Nanobody variants against a MarR family regulator

Target, a MarR family DNA-binding transcriptional regulator from Actinomycetes (possibly one domain): MRKEAEHARIDDQLCFALYSASLAVSGAYRAMLKQHGLTYPQYLAMLALWERDGCSVAELGSALRLESSTLSPMLKRLEALTLVSRRRSRDDERVTLLTVTPRGWLLEAAVTPVREEIESSTGLDAEAFAALRESLFVLRDRFA

Starting nanobody, numbered sequentially: EVQLVESGGGLVQAGGSLRLSCVASGITIEDRILAWYRQPPGNERDWVATIQNDITLYADSVKGRFTVSRDNAKNTLYLQMNSLEPEDTATYYCWDKKERIWGQGTLVTVSS

Here is the predicted structure of the unmutated complex.
């Protein structure tokens, strides 16, 4: 329990803990994703698409918690890399659907050992890893 | 038992060529996603190339110099390495996605 009169220390702040952990984790992924010509946000987009191939741009935006203005250049880049293709929905021409290309599926395979190595580098066993992830999702949902 | 055995490594001068082989047993390589990785001395393992049938993906650092291929009849994955540079020095591993199995590795040393 923190006393009201104590000055704030940066290492006591949840905001800094989240900020610095995010920088460290994204830095690890960025260094390893350089071989593939991907940024970390583009990798997160691919993670969502590997799970939900054929989803709409709107559905991807919801999954990543990103606005279309942020998504559009990201998707254009993934399409230029021949990892994703876009098409209009047959049911509604205003809806854009996203399909992972055959090369995009090979990328999923190529990054699998990278993901496993980064996860191993946390030093967390499976239970601790899952507990940390769940705690972060609980926090996220409280501020949603 | 599923095994992947790499061979063909050795010492080669810069600018030279080398062909690595990865012989599979206990699986059939046709239609599988297979890959080459490498681990430079004292460094982390790096991705090199991935193949499924006729579809390939290469790391930017090897694009144009390395070619991954397979021979289904011999159940063997290949890595043709041309225009070798000292930074290509590493232990090279093949990997099968489905079984998540690595080979034992083969050392390639590129001298200047």
């Amino acid at each position: 329990m923190r006393k009201e009169a104590e000055h704030a220390r940066i290492d006591d702040q949840l905001c800094f803990a989240l900020y610095s952990a995010s920088l460290a984790v994204s830095g690890a992924y960025r260094a390893m994703l350089k071989q593939h010509g991907l940024t970390y946000p583009q990798y997160l987009a691919m993670l969502a698409l590997w799970e939900r191939d054929g989803c709409s741009v709107a559905e991807l935006g919801s999954a990543l918690r990103l606005e279309s203005s942020t998504l559009s250049p990201m998707l254009k880049r993934l399409e230029a890399l021949t990892l994703v293709s876009r098409r209009r929905s047959r049911d509604d021409e205003r809806v854009t659907l996203l399909t992972v290309t055959p090369r995009g599926w090979l990328l999923e395979a190529a990054v699998t050992p990278v993901r496993e190595e980064i996860e191993s580098s946390t030093g967390l066993d499976a239970e601790a890893f899952a507990a940390l992830r769940e705690s972060l999702f609980v926090l996220r949902d409280r501020f949603a | 038992e599923v095994q992947l055995v790499e061979s063909g490594g050795g010492l080669v001068q810069a600018g030279g060529s080398l062909r690595l082989s990865c012989v599979a047993s206990g699986i059939t390589i046709e239609d599988r996603i297979l890959a080459w990785y490498r681990q430079p001395p004292g460094n982390e393992r790096d991705w090199v190339a991935t193949i499924q049938n006729d579809i390939t993906l290469y790391a930017d650092s090897v694009k144009g110099r390395f070619t991954v291929s397979r021979d289904n009849a011999k159940n063997t994955l290949y890595l043709q390495m041309n225009s070798l540079e000292p930074e290509d020095t590493a232990t090279y591993y093949c990997w099968d996605k489905k079984e998540r199995i690595w080979g034992q590795g083969t050392l390639v040393t590129v001298s200047s």

All structures and binding outcomes described here were computed, not measured.

1. The first mutant was I33Y+I55F+R100K. Nanobody I33 (CDR1) lay against target L106 and A109, I55 (CDR2) against target P102 and L106, and R100 (CDR3) formed a salt bridge with target E116. The combination was predicted to destabilize the complex severely, leaving no reliable binding mode. The aromatic rings may have crowded target L106, although no change was isolated.

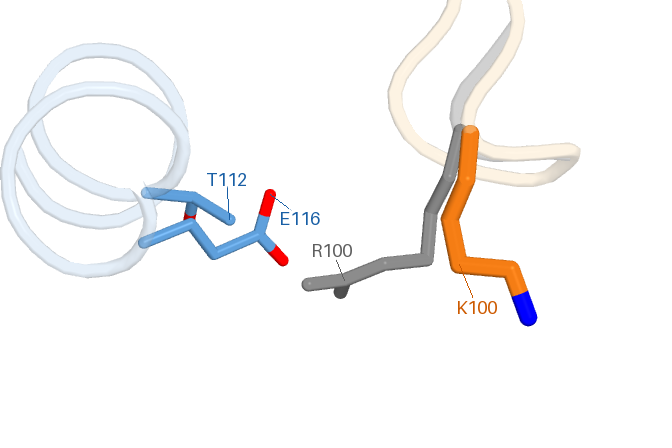
R100K near target T112 and E116, overlaid on the earlier pose, with the old side chain gray, the new one orange and target residues blue. The close-ups each come from a single predicted structure, whose polar contacts are dashed; the text counts only contacts that most of the models share.

2. T50Y+W95S+R100H altered CDR2 and CDR3, where T50 contacted target L106, W95 covered target A109 and P113, and R100 paired with target E116. A large predicted loss followed, with no dependable placement of the nanobody. Added bulk at 50, lost aromatic surface at 95 or lost charge at 100 could each have contributed.

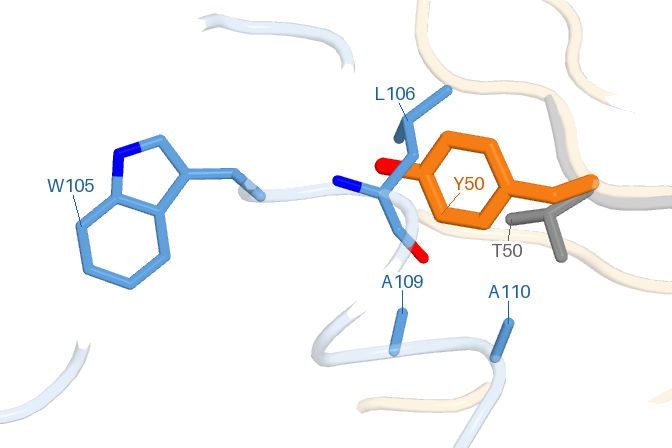
T50Y overlaid on the earlier pose, with target W105, L106, A109 and A110.

3. D31G removed a CDR1 carboxylate that had no persistent contact with the target. The mutant was predicted to bind more tightly and became the current lead. G31 made no persistent contact either, so any benefit was presumably indirect, perhaps through loop conformation.

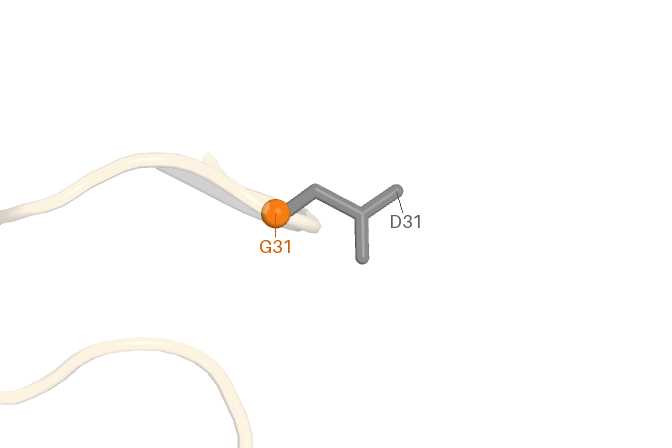
D31G, with no target residue near enough to be drawn.

4. In I55D+K97R+R100D, the replaced I55 had touched target P102, R103 and L106. K97 (CDR3) had formed a salt bridge with target E108 and contacted target A109, while R100 had paired with target E116. Predicted binding was far weaker, and the arrangement of the complex was uncertain. Carboxylates beside a nonpolar patch and opposite a glutamate were plausible, but unseparated, causes.

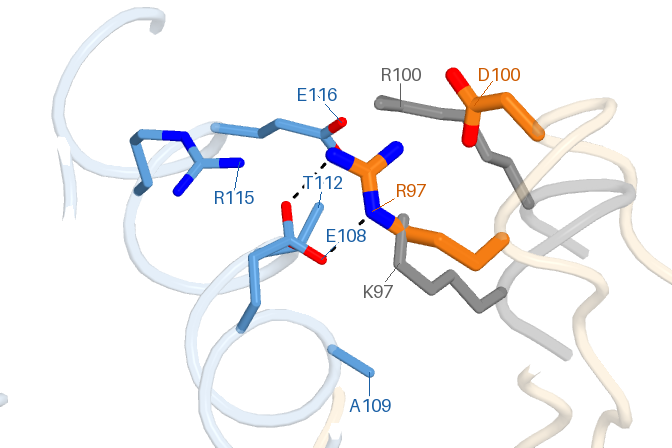
K97R and R100D with target E108, A109, T112, R115 and E116.

5. I33V shortened the CDR1 side chain resting on target L106 and A109. This was predicted to destabilize the complex greatly, and no credible pose emerged. Valine keeps the branching of isoleucine but lacks one carbon, suggesting that the full reach of I33 mattered.

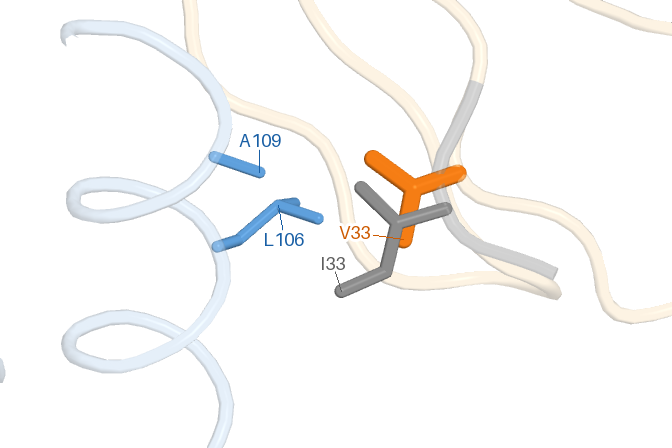
I33V with target L106 and A109.

6. I51L moved the branch point of a CDR2 side chain that only grazed target L106. The result was a large predicted loss, without a well-defined complex. So slight a contact did not explain this; leucine may have disturbed the nanobody's own packing beneath CDR2.

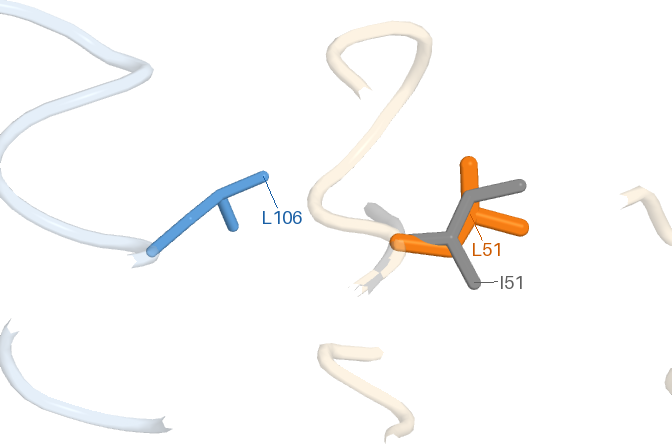
I51L overlaid on the earlier pose, with target L106.

7. I51G removed that same side chain, with its marginal contact to target L106. The change was predicted to stabilize the complex and was carried into the current lead. G51 remained peripheral, but nanobody T50 shifted from target L106 to A110. Target R103 gained a contact with nanobody L57, while losing one with I55 and a hydrogen bond to the T56 backbone. Glycine may have let CDR2 settle in a way that neither branched residue allowed.

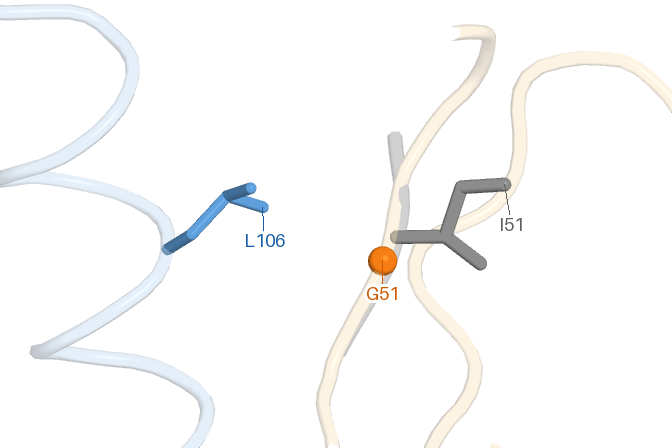
I51G with target L106.

8. Q52N+L57I+R100K came next. In CDR2, Q52 skimmed target L106 and L57 lay against target R103, L106 and L107; R100 paired with target E116. The mutant gave a predicted gain and became the current lead. N52 stayed marginal, I57 kept target R103 and L106 but not L107, and K100 retained the salt bridge while also lying against target E116. The closer fit of lysine may have helped, but no single change could be credited.

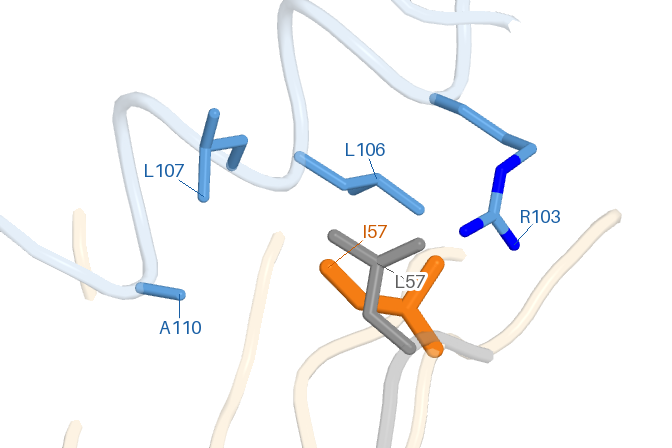
L57I with target R103, L106, L107 and A110.

9. N52G+I57V+W95A shrank three side chains: N52 at the edge of target L106, I57 against target R103 and L106, and W95, now over target T112 and P113. Much weaker binding was predicted, with no trustworthy pose. Loss of nonpolar surface at 57 and 95 was a likely cause, though a role for G52 was not excluded.

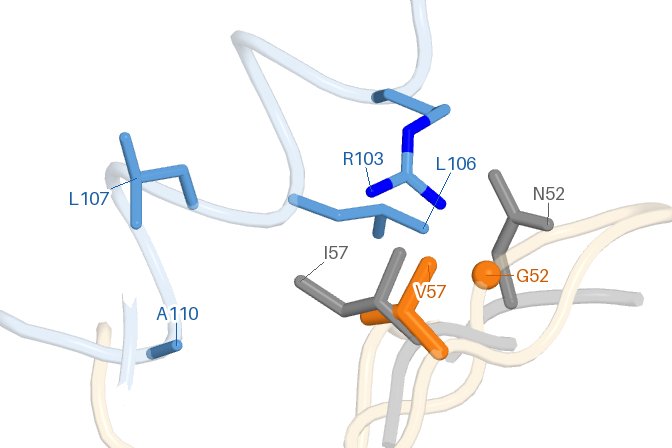
I57V and N52G overlaid on the earlier pose, with target R103, L106, L107 and A110.

10. K100M neutralized the lysine that lay along target E116 and formed a salt bridge with it. Predicted binding was essentially unchanged, and the current lead was kept. M100 only brushed target T112 and E116. The bridge thus appeared dispensable, perhaps because exposed ion pairs gain little over hydration by water.

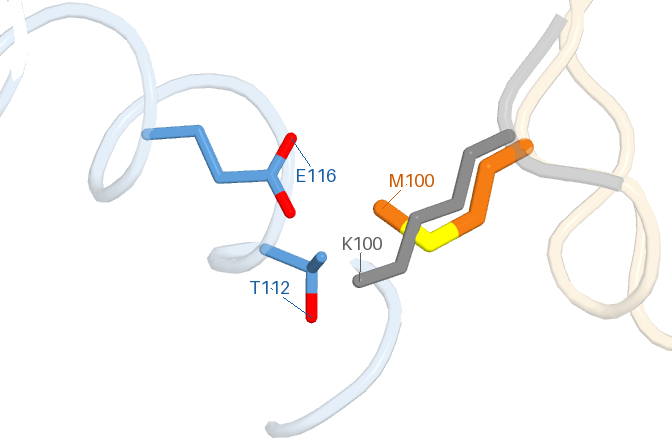
K100M with target T112 and E116.

11. I57Q+K97I+K100N replaced the isoleucine contacting target R103 and L106, together with the lysines paired with target E108 and E116. The complex was predicted to be strongly destabilized, and its geometry was unresolved. Since the charge at 100 had appeared dispensable, suspicion fell mainly on polarity at 57 or the missing charge at 97.

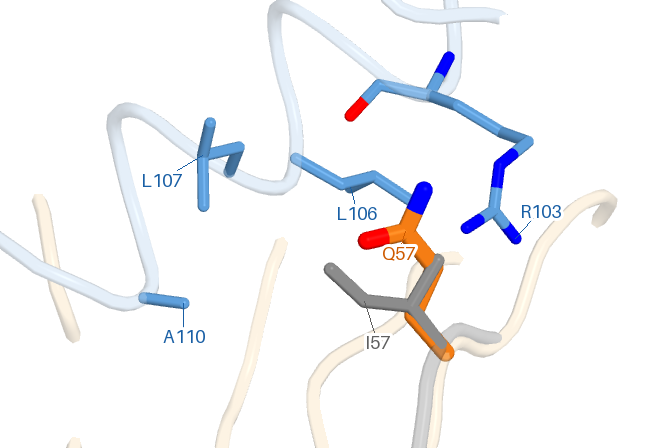
I57Q overlaid on the earlier pose, with target R103, L106, L107 and A110.

12. W95F+K97Y+K100S was confined to CDR3, where W95 covered target T112 and P113, K97 engaged target E108 and A109, and K100 engaged target E116. The predicted loss was large, and the nanobody could not be placed with confidence. A smaller ring at 95 and removal of both salt bridges may have left the loop poorly anchored.

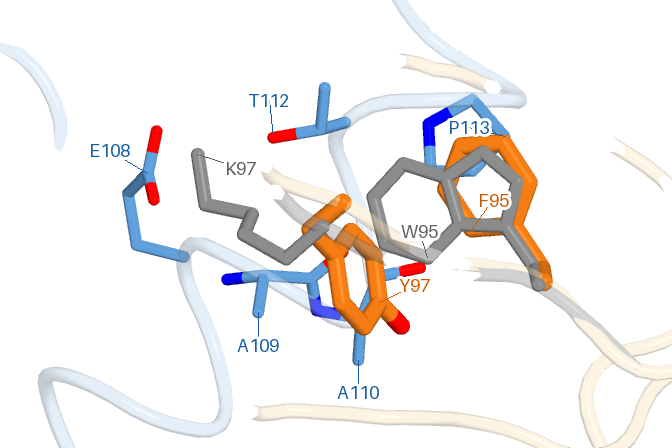
K97Y and W95F overlaid on the earlier pose, with target E108, A109, A110, T112 and P113.

13. I57Q was tested alone, putting an amide where isoleucine had met target R103 and L106. This mutant was predicted to bind far more weakly. Q57 still touched both residues, so the likely penalty lay in holding a polar group against a nonpolar surface. This change could by itself have accounted for the result of mutant 11.

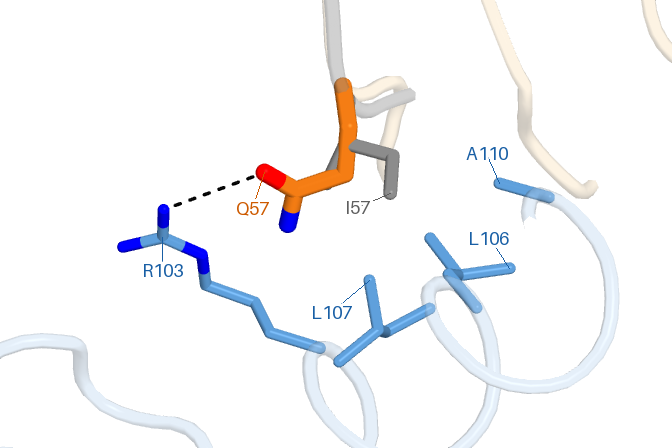
I57Q with target R103, L106, L107 and A110.

14. K100Q substituted a neutral amide for the lysine paired with target E116. Neither a gain nor a loss was predicted, and the change was not retained. Q100 lightly touched target T112 and E116, while nanobody T50 and W95 gained contacts with target L106 and A109, respectively. As with methionine, a long uncharged side chain seemed sufficient.

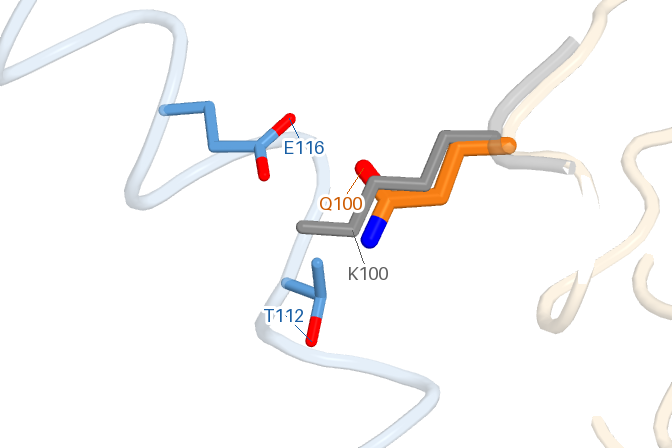
K100Q with target T112 and E116.

15. N52T exchanged one small polar residue for another at the fringe of target L106. Predicted binding stayed about level, leaving the current lead in place. T52 remained marginal, and nanobody I55 lost its contact with target P102. The peripheral location of residue 52 probably explained the tolerance.

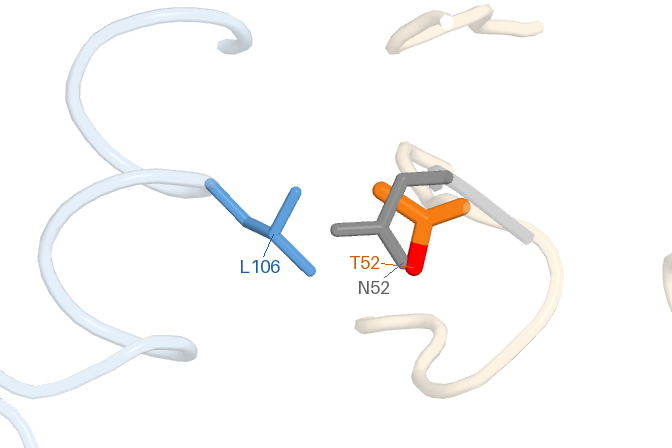
N52T with target L106.

16. T50V swapped a hydroxyl for a methyl on a residue making only faint contact with target L106, A109 and A110. It was predicted to bind more weakly and was set aside. V50 sat more firmly against target L106 and A110, so the contacts did not explain the loss. The hydroxyl may have supported the nanobody's local structure.

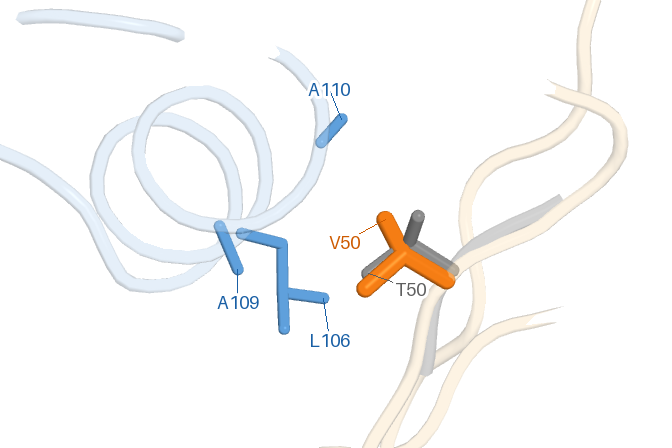
T50V with target L106, A109 and A110.

17. W95V replaced the indole lying over target T112 and P113 with a small branched group. A large loss was predicted, and no convincing complex was obtained. Valine probably could not cover this part of the helix, consistent with the predicted losses in the combinations containing serine, alanine or phenylalanine here.

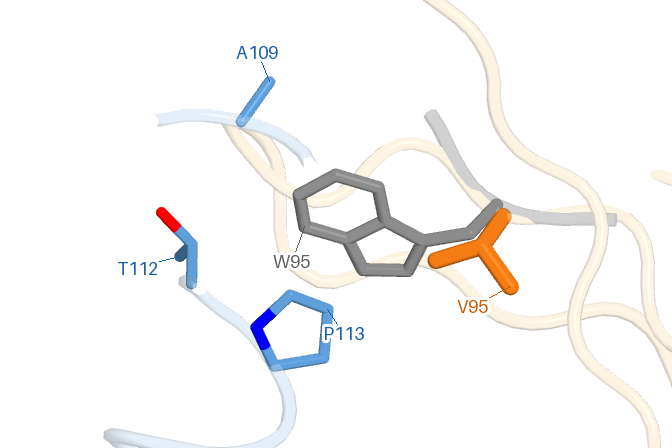
W95V overlaid on the earlier pose, with target A109, T112 and P113.

The best design was mutant 8, carrying D31G+I51G+Q52N+L57I+R100K. It was predicted to bind far more tightly than the starting nanobody, with a confidently modelled interface.

Final sequence: EVQLVESGGGLVQAGGSLRLSCVASGITIEGRILAWYRQPPGNERDWVATGNNDITIYADSVKGRFTVSRDNAKNTLYLQMNSLEPEDTATYYCWDKKEKIWGQGTLVTVSS

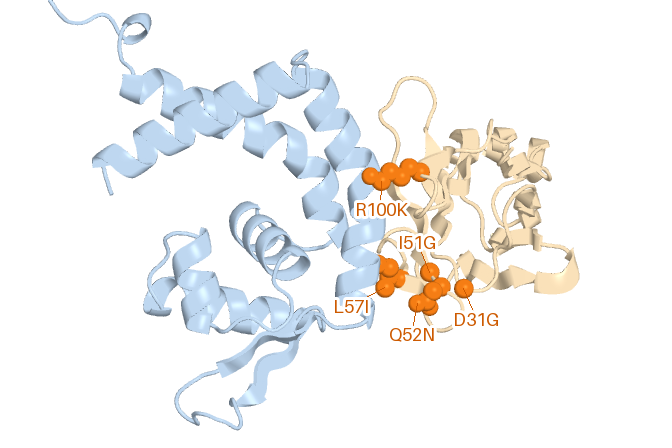
The final complex, with the target pale blue, the nanobody pale orange and side chains differing from the start as orange spheres.

Overall, the predictions favored nonpolar coverage of the target's helical surface from P102 to P113. Nanobody I33, I55 and I57 surrounded target L106, while W95 and framework Y37 and W102 met target P113. Y37 also hydrogen-bonded to the backbone of target A110, and framework W47 contacted target H36 and A110 while its backbone bonded to target Q35; these framework residues were never varied. Single changes supported keeping isoleucine at 33, a branched aliphatic residue at 57, tryptophan at 95 and threonine at 50. Nanobody I55 and K97, the latter paired with target E108, were changed only in combinations, all predicted losses, so the case for keeping them was less certain.

Away from the main contacts, the predictions favored glycine at nanobody positions 31 and 51, accepted asparagine or threonine at 52, and tolerated long side chains at 100 with or without a positive charge. They argued against shortening nanobody residues 33 or 95, a polar amide at 57, leucine at 51 and valine at 50.